Client: What surface does this minibinder cover?

Consultant: It lies across a largely helical patch on an acetyltransferase from Mycetocola reblochoni, where aromatic and aliphatic side chains are bordered by charged ones. All structures and binding outcomes here are computed predictions, with no experimental measurement behind them.

Client: This is the target: MSIDTVRPVSERDFFLWYPLFSRHAGGTDEAPVSDRIAVQLWQWLTTDAEAIQGRLLLGEDGDVRAVAHVRSVPVTTTATRSLVIDDLFAADPSDTAATIALFDAVTTEARDGGYTTVRWQDDVAELGDAGELVEDLWRELPL

And this is the 63-residue starting binder: NKSEEIEKEFKTLIKDFRKYYKKYKKAVKNDDDDDEDVEELEEELEKLYDYFIKLKREFLKSQ

Computed backbone of the complex, before any changes:
């Protein structure tokens, strides 16, 4: 009996998560993302759920098929909460079903948790034109 | 220099974990007639995880 499972990351998942995150962040096998970045993000993901949370889609053999990093963000003008998906990626970039399955699981959790919206950057090709495009302008001052 | 040594140890640990994890997956999928190989690989992976926890603790203390 085989099922895919979606669950939060746990401390023991680091080694399954790290290669996938490194590639997503622009690393290669020969020049992976820096350990400082990965360890710091992992510390936030595993100990600071108010700041950021991780979700894994696990295949039937326990391998990670997809990863999501999400944040709970209050929307000040409506006093509601939005779930912001910072990252959503599959272990195999061609595995669009994994990306969609994890997105569906995350949005279901958000709805059940009383969130009113889910937001992501319009750079997840697997999601196509889902949702409505929101044009937000941000200015950045480097410090 | 301590920070540089911790970083090197992380890189080695990650490489070792990937190597043993690939062997473990192969052993589990390829008809598990040799349970001793699977158990031995599970023990190695557990040792690497324990070491990761130690290194992460040291890294965070150095912040």
């Amino acid at each position: 009996m085989s099922i895919d499972t979606v669950r939060p990351v746990s401390e023991r998942d680091f080694f399954l998560w790290y290669p996938l995150f490194s590639r997503h962040a622009g690393g290669t096998d020969e020049a992976p993302v820096s350990d400082r970045i990965a360890v710091q993000l992992w510390q936030w993901l595993t100990t600071d759920a108010e700041a950021i949370q991780g979700r894994l889609l696990l295949g039937e053999d326990g391998d990670v098929r997809a990863v999501a990093h999400v944040r709970s963000v209050p929307v000040t003008t409506t006093a509601t909460r939005s779930l912001v998906i910072d990252d959503l990626f599959a272990a195999d970039p061609s595995d669009t079903a994994a990306t969609i399955a994890l997105f569906d699981a995350v949005t279901t959790e958000a709805r059940d948790g009383g969130y009113t919206t889910v937001r992501w950057q319009d750079d997840v090709a697997e999601l196509g034109d889902a949702g409505e495009l929101v044009e937000d302008l941000w200015r950045e001052l480097p410090l | 220099n301590k920070s540089e040594e911790i970083e090197k140890e992380f890189k080695t640990l990650i490489k070792d974990f990937r190597k043993y994890y690939k062997k473990y997956k192969k052993a589990v999928k390829n008809d598990d007639d040799d349970d001793e190989d699977v158990e031995e690989l599970e023990e190695e992976l557990e040792k690497l995880y324990d070491y990761f926890i130690k290194l992460k603790r040291e890294f965070l203390k150095s912040q």

What happens with F10W and K25E in the binder's first helix?

Consultant: Predicted binding is greatly reduced, and the mutant cannot be placed reliably. Binder F10 originally rests against target D35 and V39, while binder K25 forms a salt bridge with target D63. Glutamate could repel that aspartate and tryptophan could crowd its site, but their effects are not separated. The starting design remains the incumbent, the best so far, on which each mutant is built.

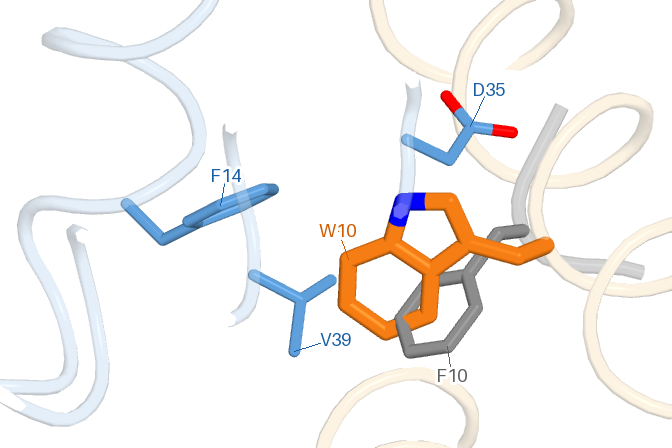
F10W is shown near target F14, D35 and V39, with the old side chain gray, the new one orange and target residues blue. Here and below, any dashes link polar atoms that lie close in one sampled model; the description keeps to bonds found in a majority of the models.

Client: What about F17A, in the same helix?

Consultant: It comes out behind in the prediction. Binder F17 lies against target F15, and with alanine no dependable binding arrangement emerges. A methyl group probably covers too little of that aromatic surface.

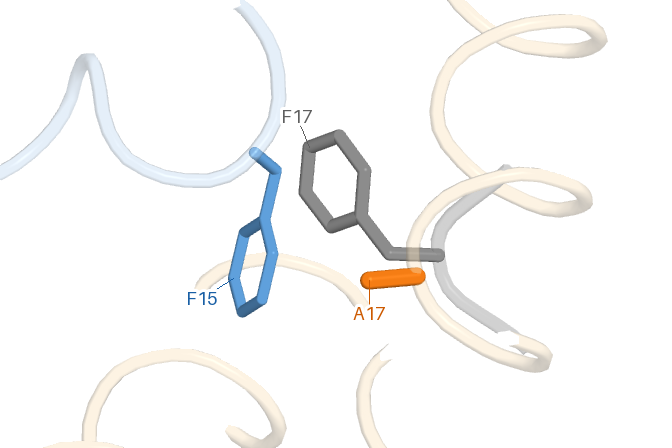
F17A is shown beside target F15.

Client: How does D31S, in a loop, fare with Y49N in the second helix?

Consultant: Predicted binding is greatly improved, making this the incumbent. Binder position 31 has no lasting target contact either way. Y49 touches target E11 and R12, whereas N49 keeps only R12. Binder D50 gains a salt bridge to that arginine and K25 a hydrogen bond to the target's D61 backbone, though F10 loses target D35. The smaller asparagine may make room for the charge pair.

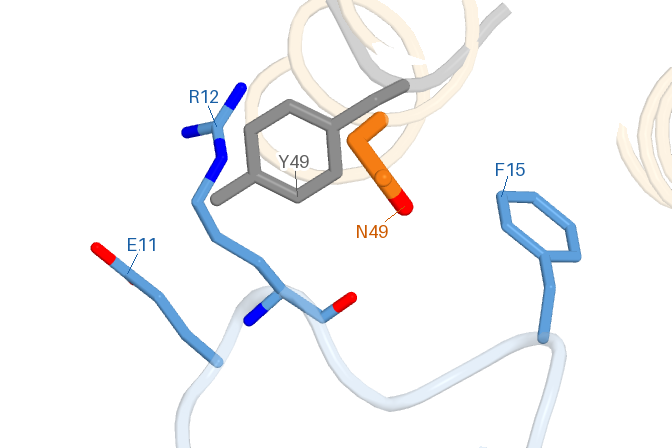
Y49N is shown with target E11, R12 and F15.

Client: And K25L with F52W?

Consultant: That mutant is expected to be a much weaker binder, and its placement is uncertain. In the incumbent, K25 pairs with target D61 and D63, and F52, on the second helix, nestles among target F14, F15 and W42. Leucine cannot form salt bridges, and tryptophan may be too large for that aromatic cluster.

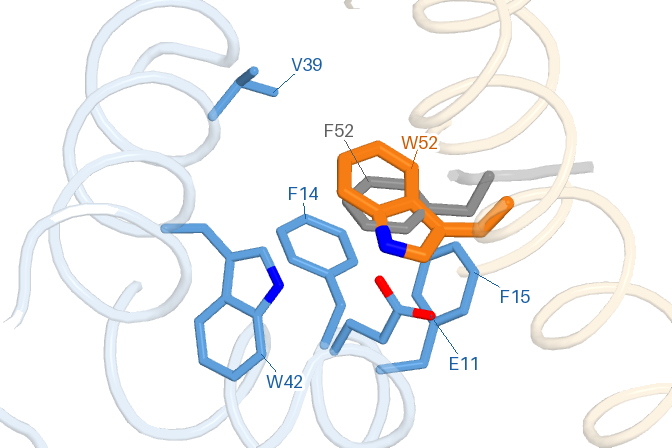
F52W is shown among target E11, F14, F15, V39 and W42.

Client: What do L48A and N49Y do?

Consultant: They are predicted to destabilize the complex markedly. Binder position 48 only grazes target F15 with either side chain. The restored tyrosine regains target E11, but the bridge from binder D50 to target R12 disappears, as does K25's hydrogen bond to target D61. This reversal suggests that asparagine suits position 49 better, although L48A may contribute.

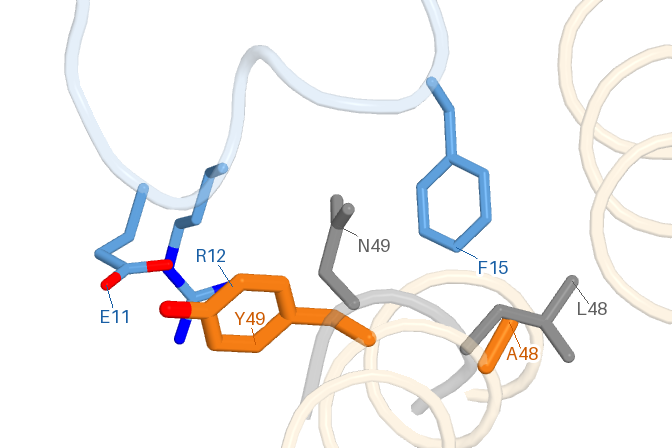
N49Y and L48A are shown with target E11, R12 and F15.

Client: What about K2W, near the binder's amino terminus?

Consultant: Predicted binding is reduced. The lysine has no persistent partner, while tryptophan reaches target D35 and V39. The added contacts do not explain the decline.

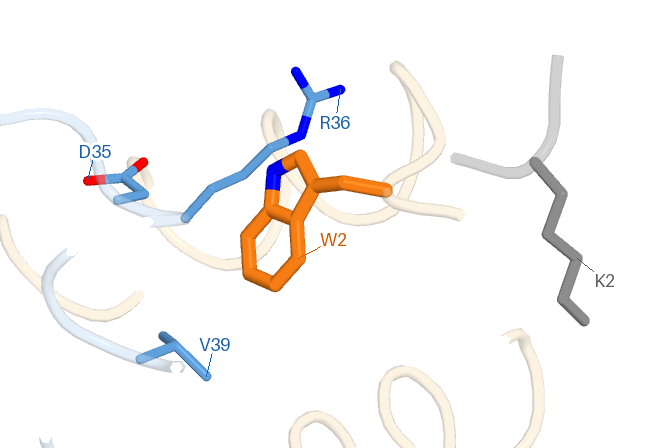
K2W is shown near target D35, R36 and V39, with the old binder laid onto the new pose.

Client: And F52L with L60F, both in the second helix?

Consultant: This pair falls behind in the prediction. Binder L52 keeps target F14 and W42 but loses F15, while F60 adds target Q40 to the leucine's V39 and Q43. The binder shifts, and its L13 and I14 also leave target F15. Poorer coverage of that ring may outweigh the contacts gained.

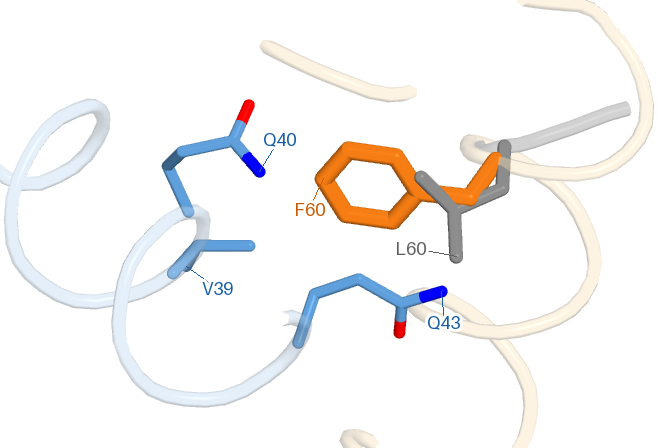
L60F is shown with target V39, Q40 and Q43, with the old binder superimposed on the new pose.

Client: How do L13D and F52I fare?

Consultant: Predicted binding is sharply reduced, with no trustworthy model of the complex. Binder L13 and F52 both contact target F15 in the incumbent. Aspartate would put a charge against that nonpolar surface, and isoleucine lacks phenylalanine's broad ring, so either could be responsible.

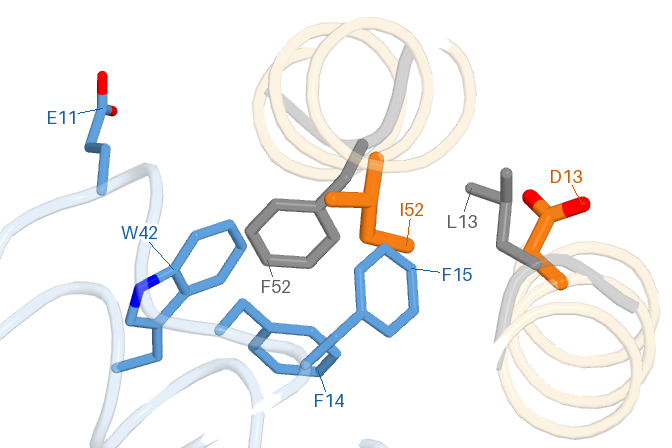
F52I and L13D are shown with target E11, F14, F15 and W42.

Client: What does F17W do alone?

Consultant: It is predicted to stabilize the complex and joins the incumbent. Tryptophan keeps the contact with target F15 and extends to L16. Its larger ring system plausibly covers more hydrophobic surface, consistent with alanine's poor showing here.

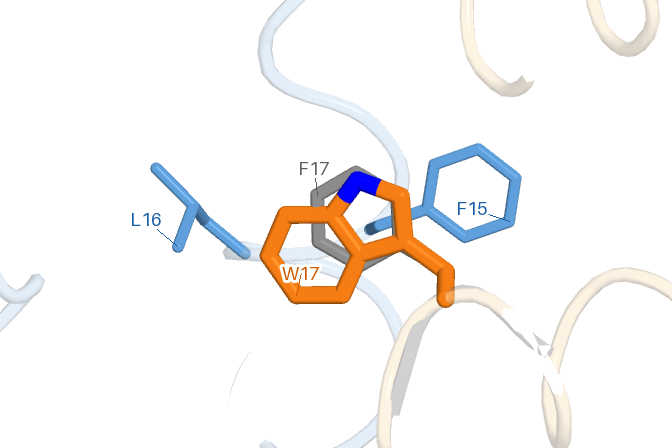
F17W is shown beside target F15 and L16.

Client: And L13I together with W17F?

Consultant: Predicted binding is essentially unchanged, so the incumbent keeps L13 and W17. Isoleucine touches target F15 as leucine does, and phenylalanine now reaches both target F15 and L16. Binder I14 gains target F14, and binder R18 pairs with target D29, perhaps compensating for the smaller ring.

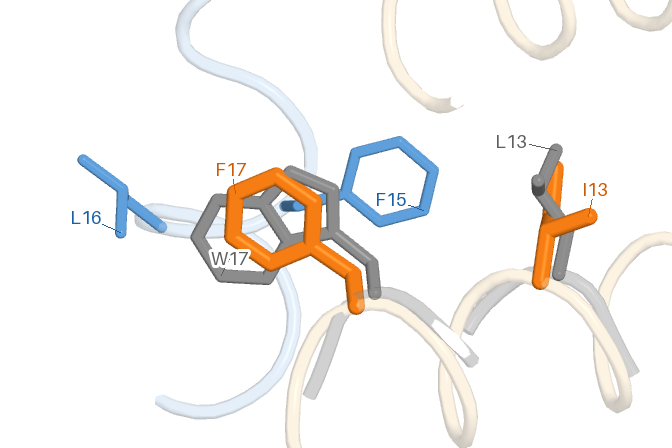
W17F and L13I are shown with target F15 and L16.

Client: What about K25L by itself?

Consultant: It comes out far behind in the prediction. The lysine's salt bridges to target D61 and D63 give way to a glancing touch from leucine. With the substitution isolated, the likely lesson is that this acidic spot favors a positive partner.

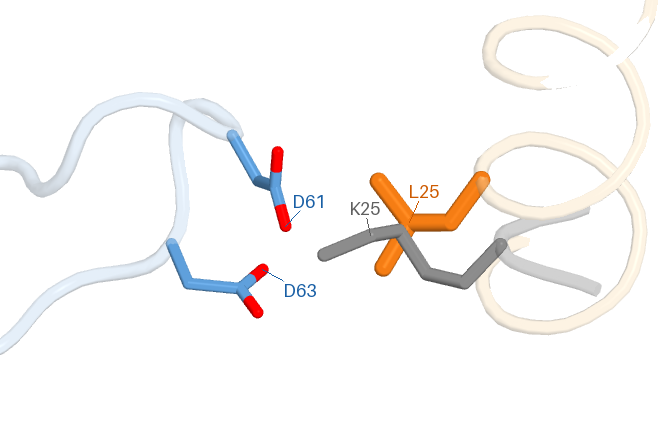
K25L is shown beside target D61 and D63.

Client: How does K11R, in the first helix, do with E46M in the second?

Consultant: The mutant is expected to be a weaker binder. Arginine turns a marginal contact with target D35 into a salt bridge, but methionine gives up binder E46's bridge to target R12. The lost pairing may matter more than the new one.

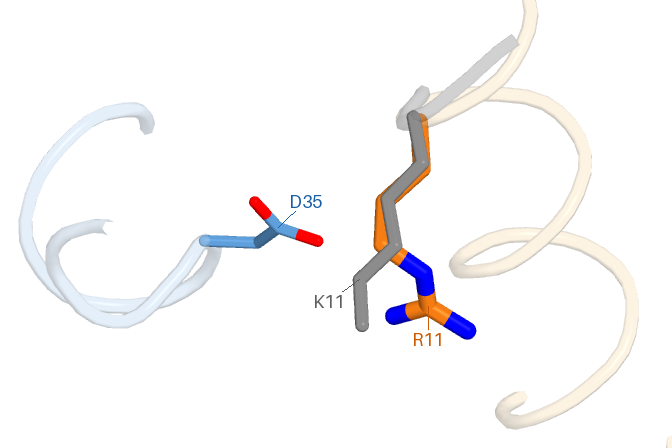
K11R is shown beside target D35.

Client: What happens when K2W accompanies K56F?

Consultant: Predicted binding is improved, and both enter the incumbent. On the second helix, F56 replaces the lysine's hydrogen bond to target Q43 with packing, keeps V39 and adds W42. Binder W2 settles against target R36 and V39. The pose moves, with binder E7 pairing with target R36 and binder Y21 leaving target L16 and D63. Since K2W alone is unfavorable in an earlier background, the gain may reflect F56 or the combination.

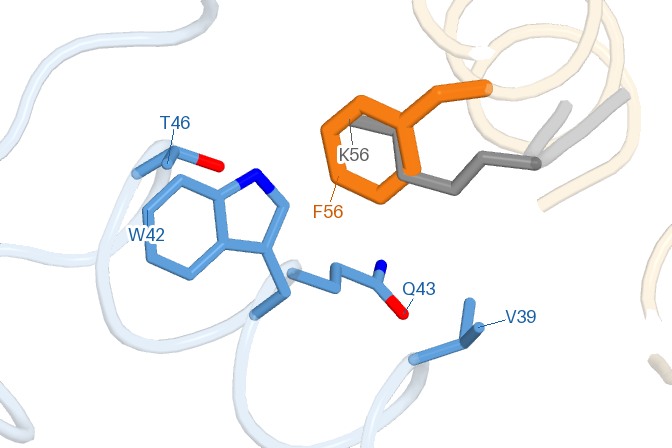
K56F is shown with target V39, W42, Q43 and T46.

Client: And K11S with F59Y?

Consultant: This mutant comes out ahead in the prediction and becomes the incumbent. Serine hydrogen-bonds to target D35, which the lysine hardly reaches. Late in the second helix, Y59 keeps target V39 but loses Q43. Binder W2 adds target D35, while binder E7's salt bridge disappears. The short serine may fit its aspartate neatly, but the credit cannot be divided.

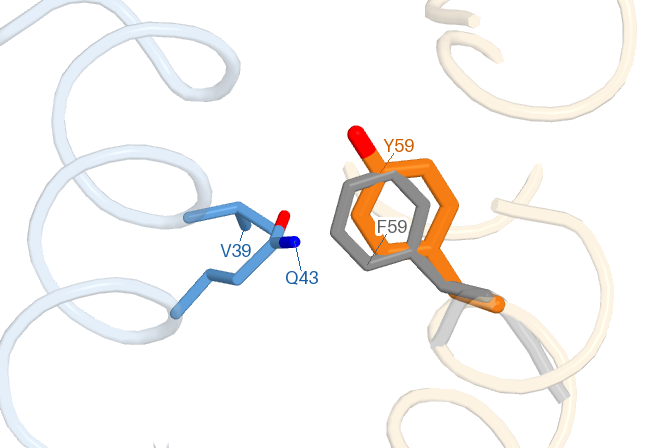
F59Y is shown with target V39 and Q43.

Client: What do N49H and L60F do?

Consultant: They are predicted to destabilize the complex substantially. Histidine still touches target R12 but lacks asparagine's hydrogen bond to that residue's backbone and its contact with target F15. Binder F60 trades target T47 for V39, which binder Y59 loses. Both larger side chains may disturb a close fit.

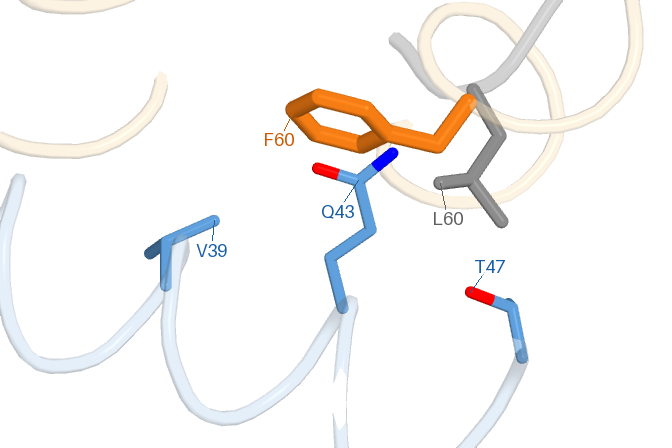
L60F is shown with target V39, Q43 and T47.

Client: How about I14V with F52Y?

Consultant: A much weaker binder is expected. Binder I14 spans target F14, F15, Y18 and D35, whereas the shorter valine retains only Y18. Binder W17 and R18 also lose target Y18. Y52 keeps the same aromatic neighbors, though burying its hydroxyl could be costly. Either substitution may undermine the hydrophobic center.

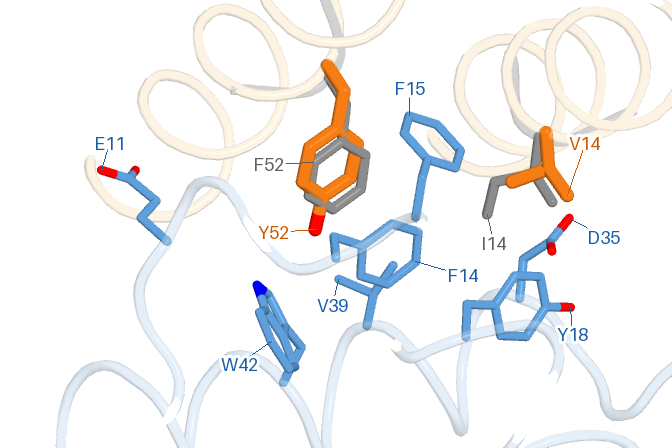
I14V and F52Y are shown with target E11, F14, F15, Y18, D35, V39 and W42.

Client: Which design is best overall?

Consultant: The incumbent carrying K2W, K11S, F17W, D31S, Y49N, K56F and F59Y comes out far ahead of the start in the prediction, with a confidently modelled interface.

Its sequence is: NWSEEIEKEFSTLIKDWRKYYKKYKKAVKNSDDDDEDVEELEEELEKLNDYFIKLFREYLKSQ

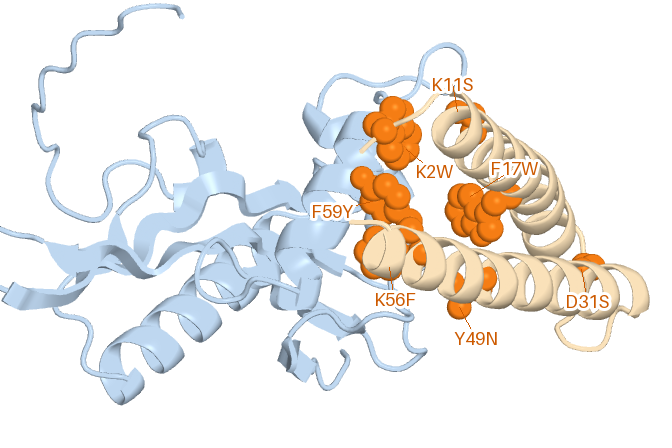
The final complex is shown with the target pale blue, the binder pale orange and side chains that differ from the start as orange spheres.

Client: So what does this target want from a binder?

Consultant: The predictions favor hydrophobic coverage of target F14, F15, Y18 and W42, supplied by isoleucine at binder position 14, a large aromatic at 17 and phenylalanine at 52. Binder W2, F10, F56 and Y59 gather around target V39, with L60 against target Q43 and T47.

At the edges, they favor compact hydrogen-bonding residues: binder S11 for target D35, and binder N49 for the backbone of target R12. Binder K25 is worth keeping, given the cost of leucine there, although its salt bridges are not evident in the final model.

They disfavor alanine at binder position 17 and loss of the positive charge at 25. On the less direct evidence of paired substitutions, they also argue against a charge at 13, a shorter side chain at 14, loss of the acid at 46, rings at 49 or 60, and replacing F52.